Student: What surface of the target does this nanobody cover?

Tutor: It covers an N-terminal strand and the helical surface that follows it on a RelE/StbE family addiction module toxin. All structures and outcomes here are computed predictions; nothing is measured.

Student: The target sequence is: MNYQIKFIPEALNDMKRLDHSVQPQVVKGIQKVSQNPVSINQGGYGKPLGNKDGTNLAGLYKIKFRGIGIRVVYSVEEHDGVMNIIVVSVRADNQVYQEAAKRRTKHDL

The starting nanobody, numbered sequentially rather than by an antibody scheme, is: QLQLVESGGGLVQAGGSMRLSCAASRNPKDFVHGWHRQAPGKQRELVAKIFMSAFDYADSVKGRFTISRDNTKNTVYLQMNSLKVEDTAVYYCAAYDFLRVITYWGQGTQVTVSS

Co-folded model of the target and the binder:
Amino acid sequence: MNYQIKFIPEALNDMKRLDHSVQPQVVKGIQKVSQNPVSINQGGYGKPLGNKDGTNLAGLYKIKFRGIGIRVVYSVEEHDGVMNIIVVSVRADNQVYQEAAKRRTKHDL
Amino acid sequence: QLQLVESGGGLVQAGGSMRLSCAASRNPKDFVHGWHRQAPGKQRELVAKIFMSAFDYADSVKGRFTISRDNTKNTVYLQMNSLKVEDTAVYYCAAYDFLRVITYWGQGTQVTVSS
Repeated sequence: MNYQIKFIPEALNDMKRLDHSVQPQVVKGIQKVSQNPVSINQGGYGKPLGNKDGTNLAGLYKIKFRGIGIRVVYSVEEHDGVMNIIVVSVRADNQVYQEAAKRRTKHDL
Repeated sequence: QLQLVESGGGLVQAGGSMRLSCAASRNPKDFVHGWHRQAPGKQRELVAKIFMSAFDYADSVKGRFTISRDNTKNTVYLQMNSLKVEDTAVYYCAAYDFLRVITYWGQGTQVTVSS
């Protein structure tokens, strides 16, 4: 059963800033994961994030796009069937996860 | 709040071509735009969709139909070539708003392909 995809405004802006040559792969990957975005431990596609150096990422998941260096961070509302896209980043460093935690708190996700 | 107006439908001979237009009241880059169709006695099905630079098509129309967008006119197009009788349906323009999790629908336009 497909989850409905929701972007927070900042994440939609992240998508708009991507190079047009990589947008199709990112869109396709998000759509695939939305078919079952829950944790891999529950049989889904979701790769859970944990705590890293004082940053609480529990309840968040990542999608890595090999070869193009893009990461997507999302949360899941299982009861409502919604996949919340929180960050789409061209960066491959820890700053993407700090930004995800910040945005999650801002949007109460 | 988002208005979608389809145009371009009508009667066409099998093997012919037709272009559908969907005028949107706001910039289509903020939405997933799609064309769906519903033949008599059948469920509505996705035909094609476009989001930013990503495209997708139903298998039944690949190679014959092309979706495109003109952001200066806030318009999405469906070019339909090599039309078959089974393409006869009401075609609906749709736009999915990722921010609000809402789909907007046009009124539909009839496409009739005669043999």

Taking it as our template, the best design so far, what does M to T at position 52 do?

Tutor: That variant scores far below the template. M52, in the binder's CDR2, rests against target M15, K16 and Q23, and with threonine no reliable binding pose emerges. The short, polar side chain probably cannot fill that space.

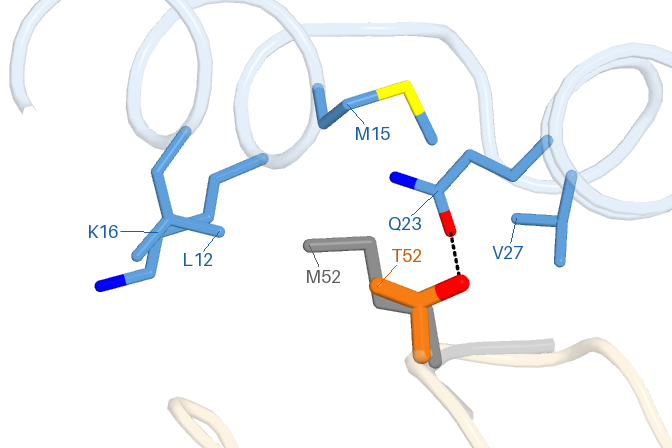
M to T at position 52, with the old side chain gray, the new one orange, and target residues including M15, K16 and Q23 blue. Each close-up shows one of several predicted models, with close polar atoms joined by dashes; the description keeps to bonds found in a majority of the models.

Student: And V to Y at position 101?

Tutor: It also scores far below. V101 in CDR3 lies against Q4 and K6 on the target strand, whereas the tyrosine variant cannot be placed with confidence. The ring may be too bulky here.

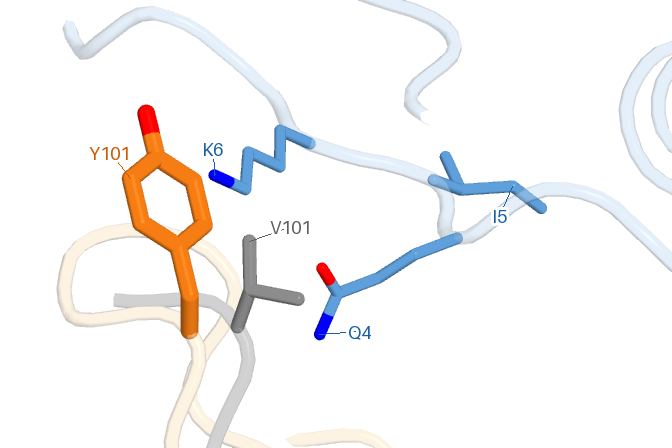
V to Y at position 101, beside target Q4, I5 and K6.

Student: What about F to V at position 51 with S to Y at position 53?

Tutor: The pair lands far below the template. In CDR2, F51 covers target L12 and V27, while S53 hydrogen-bonds to target Q23 and touches P24. The variant has no dependable pose. Lost hydrophobic surface at 51, crowding at 53 or both could be responsible.

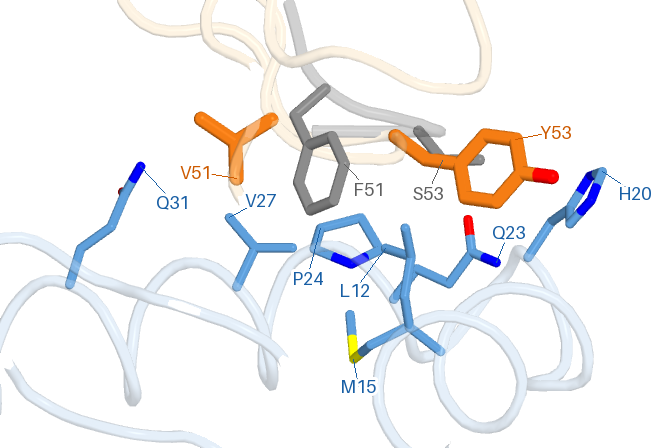
F to V at position 51 and S to Y at position 53, laid onto the template's pose near target L12, Q23, P24 and V27.

Student: How does D to S at position 30 fare?

Tutor: Far below the template. D30 in CDR1 forms a salt bridge with target K16. Neutral serine cannot, and the binder's placement becomes uncertain, suggesting that this charge pair helps anchor it.

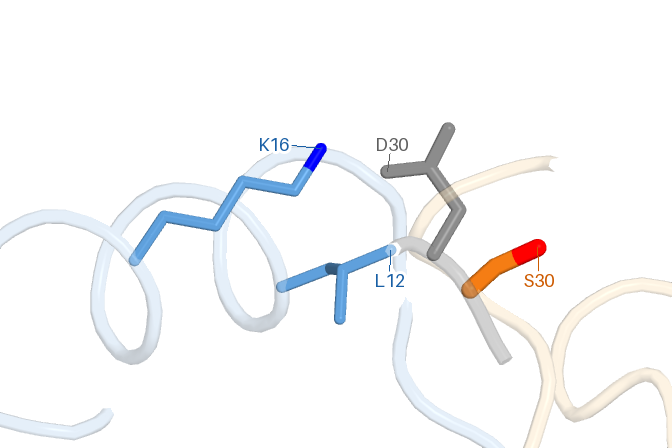
D to S at position 30, near target L12 and K16.

Student: And M to L at position 52?

Tutor: This scores far above the template and replaces it. Leucine meets the same target residues, M15, K16 and Q23, and binder Y96 now also leans on target I5. Leucine remains hydrophobic, reaches farther than threonine and is less flexible than methionine, so it may fit more snugly.

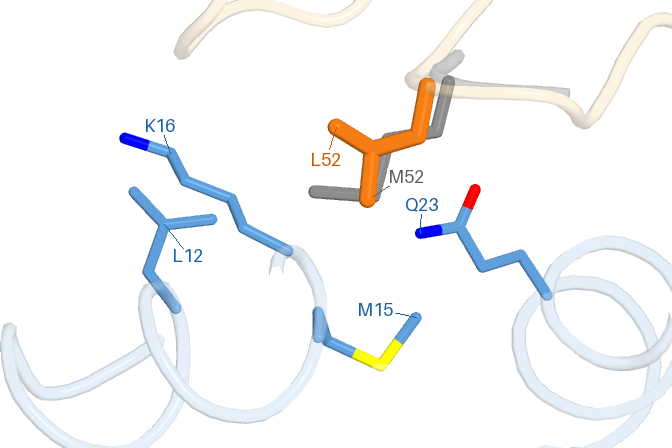
M to L at position 52, with target L12, M15, K16 and Q23.

Student: What does F to E at position 51 do?

Tutor: The variant falls far below the new template. Phenylalanine covers target L12 and V27, and with glutamate no convincing complex forms. Burying a charge against those hydrophobic side chains is probably costly.

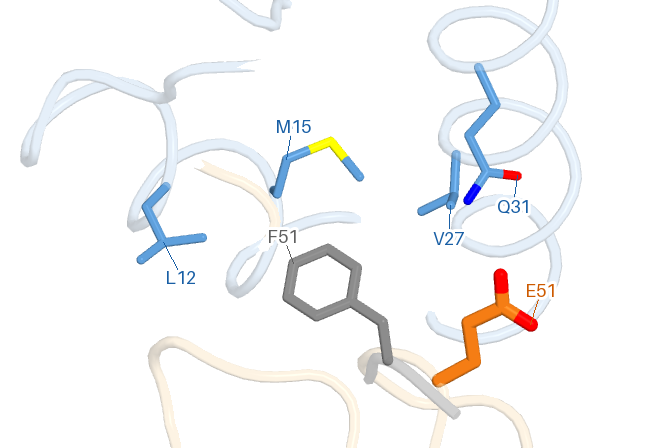
F to E at position 51, near target L12, M15, V27 and Q31.

Student: What about K to E at position 29 with F to D at position 31?

Tutor: Together they score above the template, and both carry forward. Neither original CDR1 residue holds a steady contact. Now E29 touches target K16, while binder D31 stays unengaged. A more negative loop plausibly suits that lysine, but the credit cannot be divided.

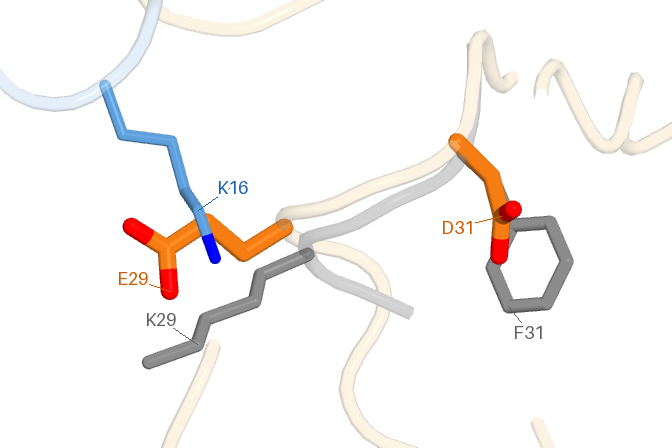
K to E at position 29 and F to D at position 31, with target K16.

Student: And K to L at position 49 with L to A at position 99?

Tutor: That combination scores below the template. Binder K49 hydrogen-bonds to target Q31, which leucine cannot do. L99 sits against target P9 and L12, whereas alanine only grazes K6. The backbone hydrogen bond between binder F98 and target F7 also disappears, so CDR3 may be less well seated.

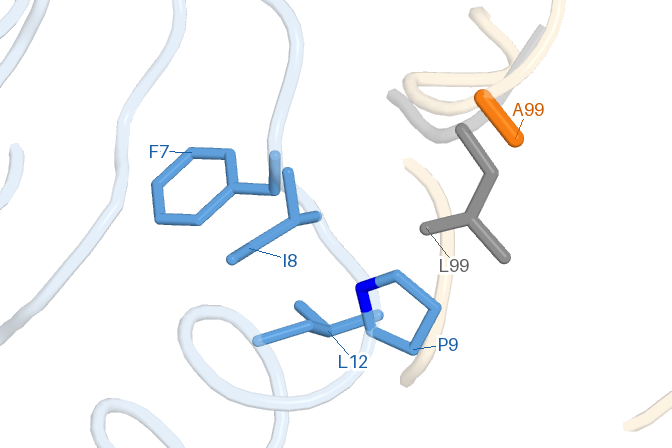
L to A at position 99, beside target F7, I8, P9 and L12.

Student: How about H to M at position 33 with F to P at position 98?

Tutor: This variant scores above the template and takes its place. Position 33 has no lasting target contact either way. Proline loses phenylalanine's contact with target I5 but keeps both the packing and the backbone hydrogen bond with F7. Elsewhere, binder E29 turns its touch on target K16 into a salt bridge, D30 settles against that lysine, F51 reaches target F7, and Y96 stops leaning on target I5. Proline may stiffen CDR3 in a useful shape, though M33 could contribute indirectly.

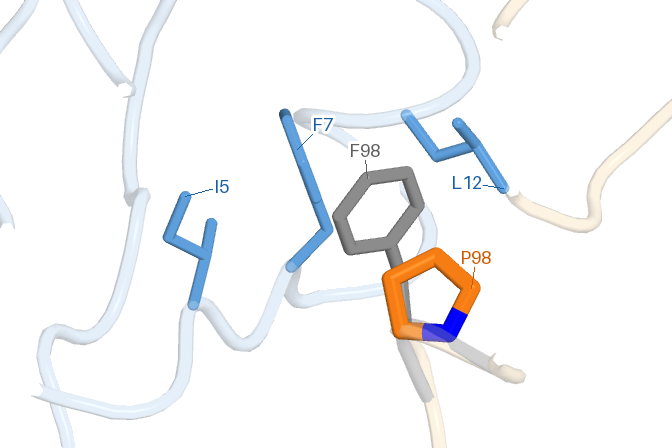
F to P at position 98, with target I5, F7 and L12.

Student: What happens with K to T at position 49?

Tutor: It scores about level, so the template stays. Threonine gives up the hydrogen bond to target Q31, which suggests that this bond contributes little.

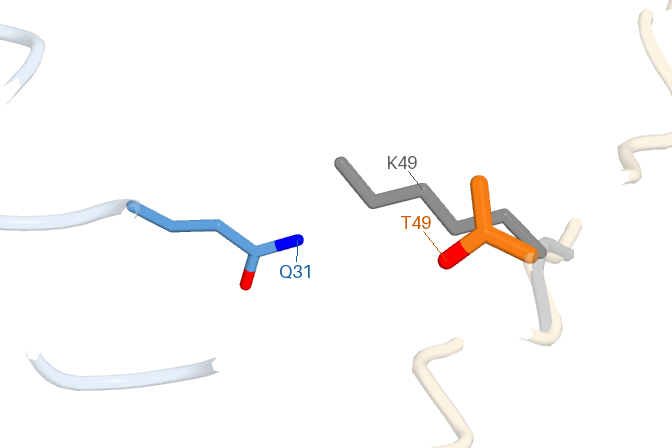
K to T at position 49, near target Q31.

Student: And F to P at position 51?

Tutor: Far below the template. The phenylalanine ring spans target F7, L12 and V27, and the proline variant finds no trustworthy placement. Proline probably leaves that patch uncovered and may also distort CDR2.

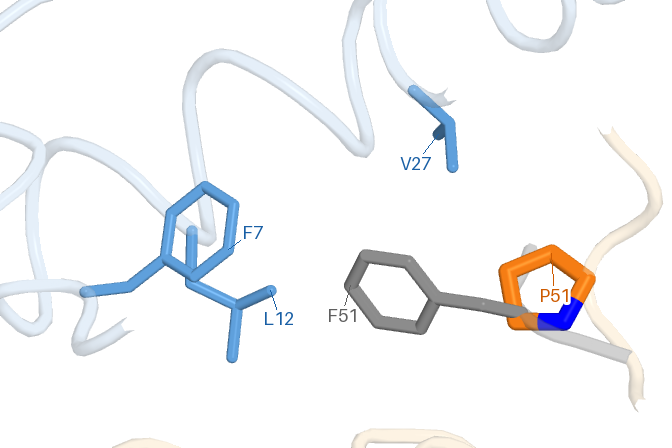
F to P at position 51, laid onto the template's pose beside target F7, L12 and V27.

Student: What about E to D at position 29 with L to I at position 99?

Tutor: The pair roughly ties with the template and is not kept. The shorter aspartate only brushes target K16 instead of forming a salt bridge. Isoleucine keeps target P9 and L12 but loses F7, and binder K49 loses its bond to target Q31. A similarly sized hydrophobic residue seems adequate at 99.

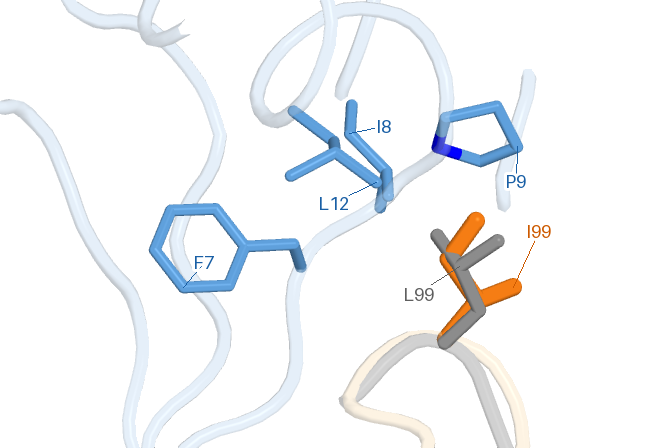
L to I at position 99, with target F7, I8, P9 and L12.

Student: And E to Y at position 29 with S to T at position 53?

Tutor: Again the score is about level, leaving the template unchanged. Tyrosine forfeits the salt bridge to target K16. Threonine preserves both hydrogen bonds to target Q23 and the contact with P24, and adds one with H20. Its small, hydroxyl-bearing side chain appears to stand in for serine.

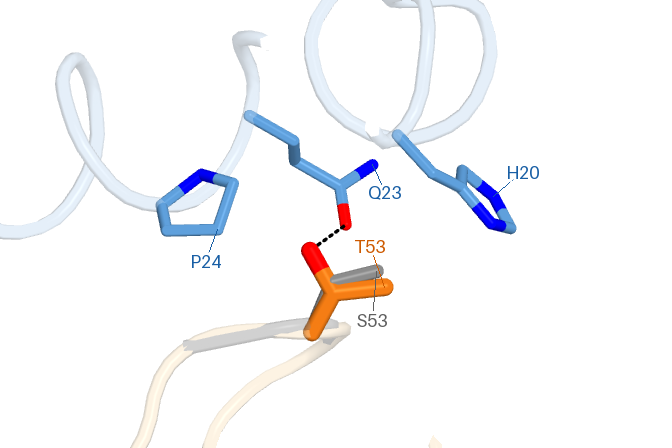
S to T at position 53, beside target H20, Q23 and P24.

Student: How does Y to D at position 96 with L to T at position 99 fare?

Tutor: It scores below the template. Aspartate loses tyrosine's hydrogen bond to the backbone of target I5. Of leucine's target partners, F7, P9 and L12, threonine retains only L12. Binder P98 shifts from target F7 to L12, and the binder's E29 salt bridge and K49 hydrogen bond vanish. Either substitution could loosen CDR3.

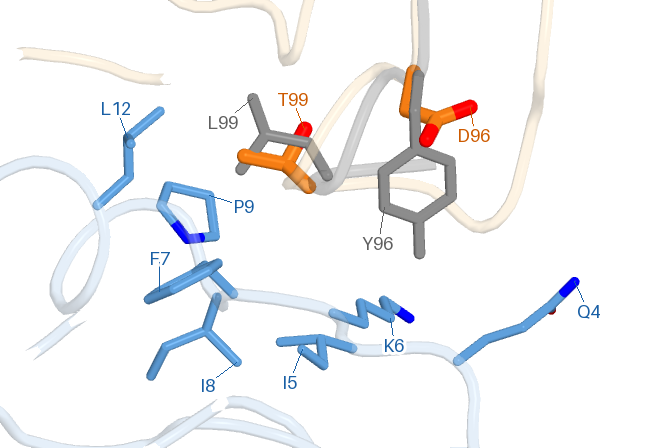
Y to D at position 96 and L to T at position 99, along target Q4 through P9 and L12.

Student: What does E to D at position 29 do alone?

Tutor: It scores on a par with the template, which stays. The salt bridge from 29 to target K16 goes, as does binder K49's bond to target Q31. A second acid on that lysine appears optional, perhaps because binder D30 already pairs with it.

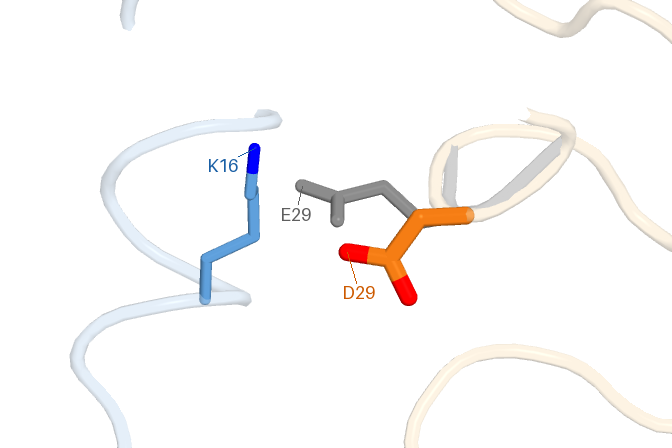
E to D at position 29, near target K16.

Student: And V to G at position 101?

Tutor: About level too, so valine remains. Glycine trades packing against target Q4 and K6 for a backbone hydrogen bond to Q4. Binder Y96 gains contact with Q4, while K49 releases target Q31. The new contacts may offset the missing side chain.

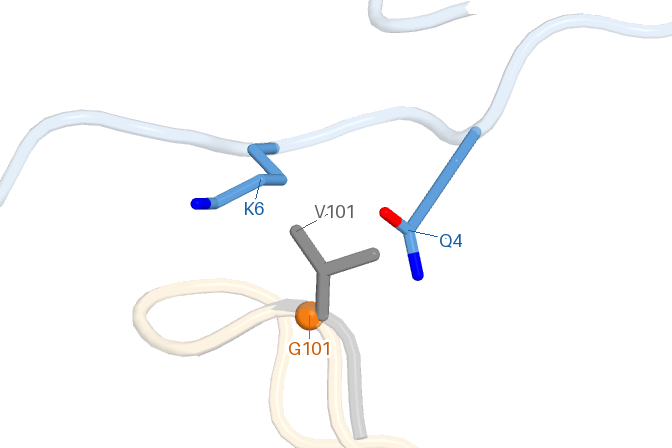
V to G at position 101, beside target Q4 and K6.

Student: What about S to E at position 53 with Y to A at position 96?

Tutor: Those substitutions put the variant below the template. Glutamate lies against target H20, Q23 and P24 and keeps the backbone hydrogen bond to Q23, but loses serine's other one. Alanine drops the bond to target I5. Binder P98 gains contact with target L12, while the binder's E29 salt bridge and K49 hydrogen bond go. Both variants lacking Y96 score lower, hinting that it matters, though neither isolates it.

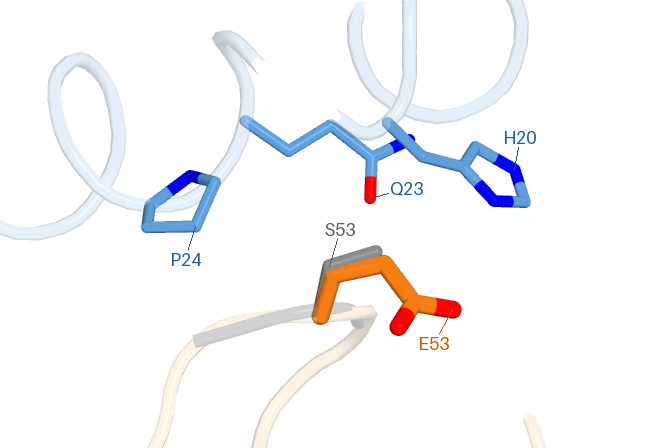
S to E at position 53, with target H20, Q23 and P24.

Student: And F to L at position 51 with S to D at position 53?

Tutor: This scores far below the template. Leucine holds target V27 but misses F7 and L12. Aspartate touches target H20 and P24 and hydrogen-bonds to H20, abandoning Q23. Binder Y96 regains packing against target I5, and K49 loses target Q31. Reduced hydrophobic cover and the missing Q23 bonds are both plausible causes.

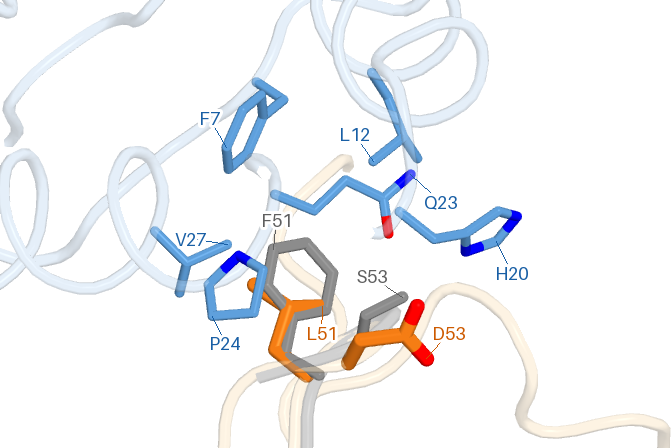
F to L at position 51 and S to D at position 53, with target F7, L12, H20, Q23, P24 and V27.

Student: Which design is best overall?

Tutor: The template carrying E29, D31, M33, L52 and P98. It scores far above the start, and its interface is predicted with confidence.

Its sequence is: QLQLVESGGGLVQAGGSMRLSCAASRNPEDDVMGWHRQAPGKQRELVAKIFLSAFDYADSVKGRFTISRDNTKNTVYLQMNSLKVEDTAVYYCAAYDPLRVITYWGQGTQVTVSS

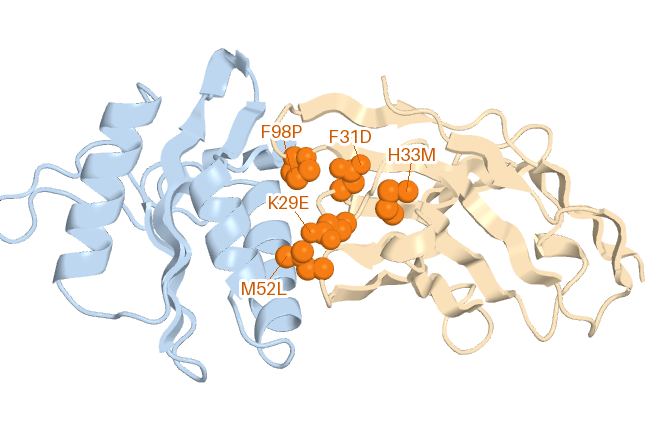
The whole final complex, with the target pale blue, the binder pale orange and side chains that differ from the start as orange spheres.

Student: So what does this target want from a binder?

Tutor: The predictions favor a hydrophobic center in CDR2, with phenylalanine at 51 over target F7, L12 and V27, and leucine at 52 against target M15 and Q23. Beside it, they favor a small hydroxyl residue at 53 for target Q23, and aspartate at 30 for target K16.

In CDR3, they favor a backbone hydrogen bond from 98 to target F7 and, judging from paired substitutions, tyrosine at 96 and leucine or isoleucine at 99. The binder's E29 salt bridge and K49 hydrogen bond look dispensable, and position 101 accepts valine or glycine.

They disfavor charge or proline at 51, threonine at 52, loss of the acid at 30 and a bulky ring at 101. Smaller hydrophobic side chains at 51 and short ones at 99 are probably best avoided too.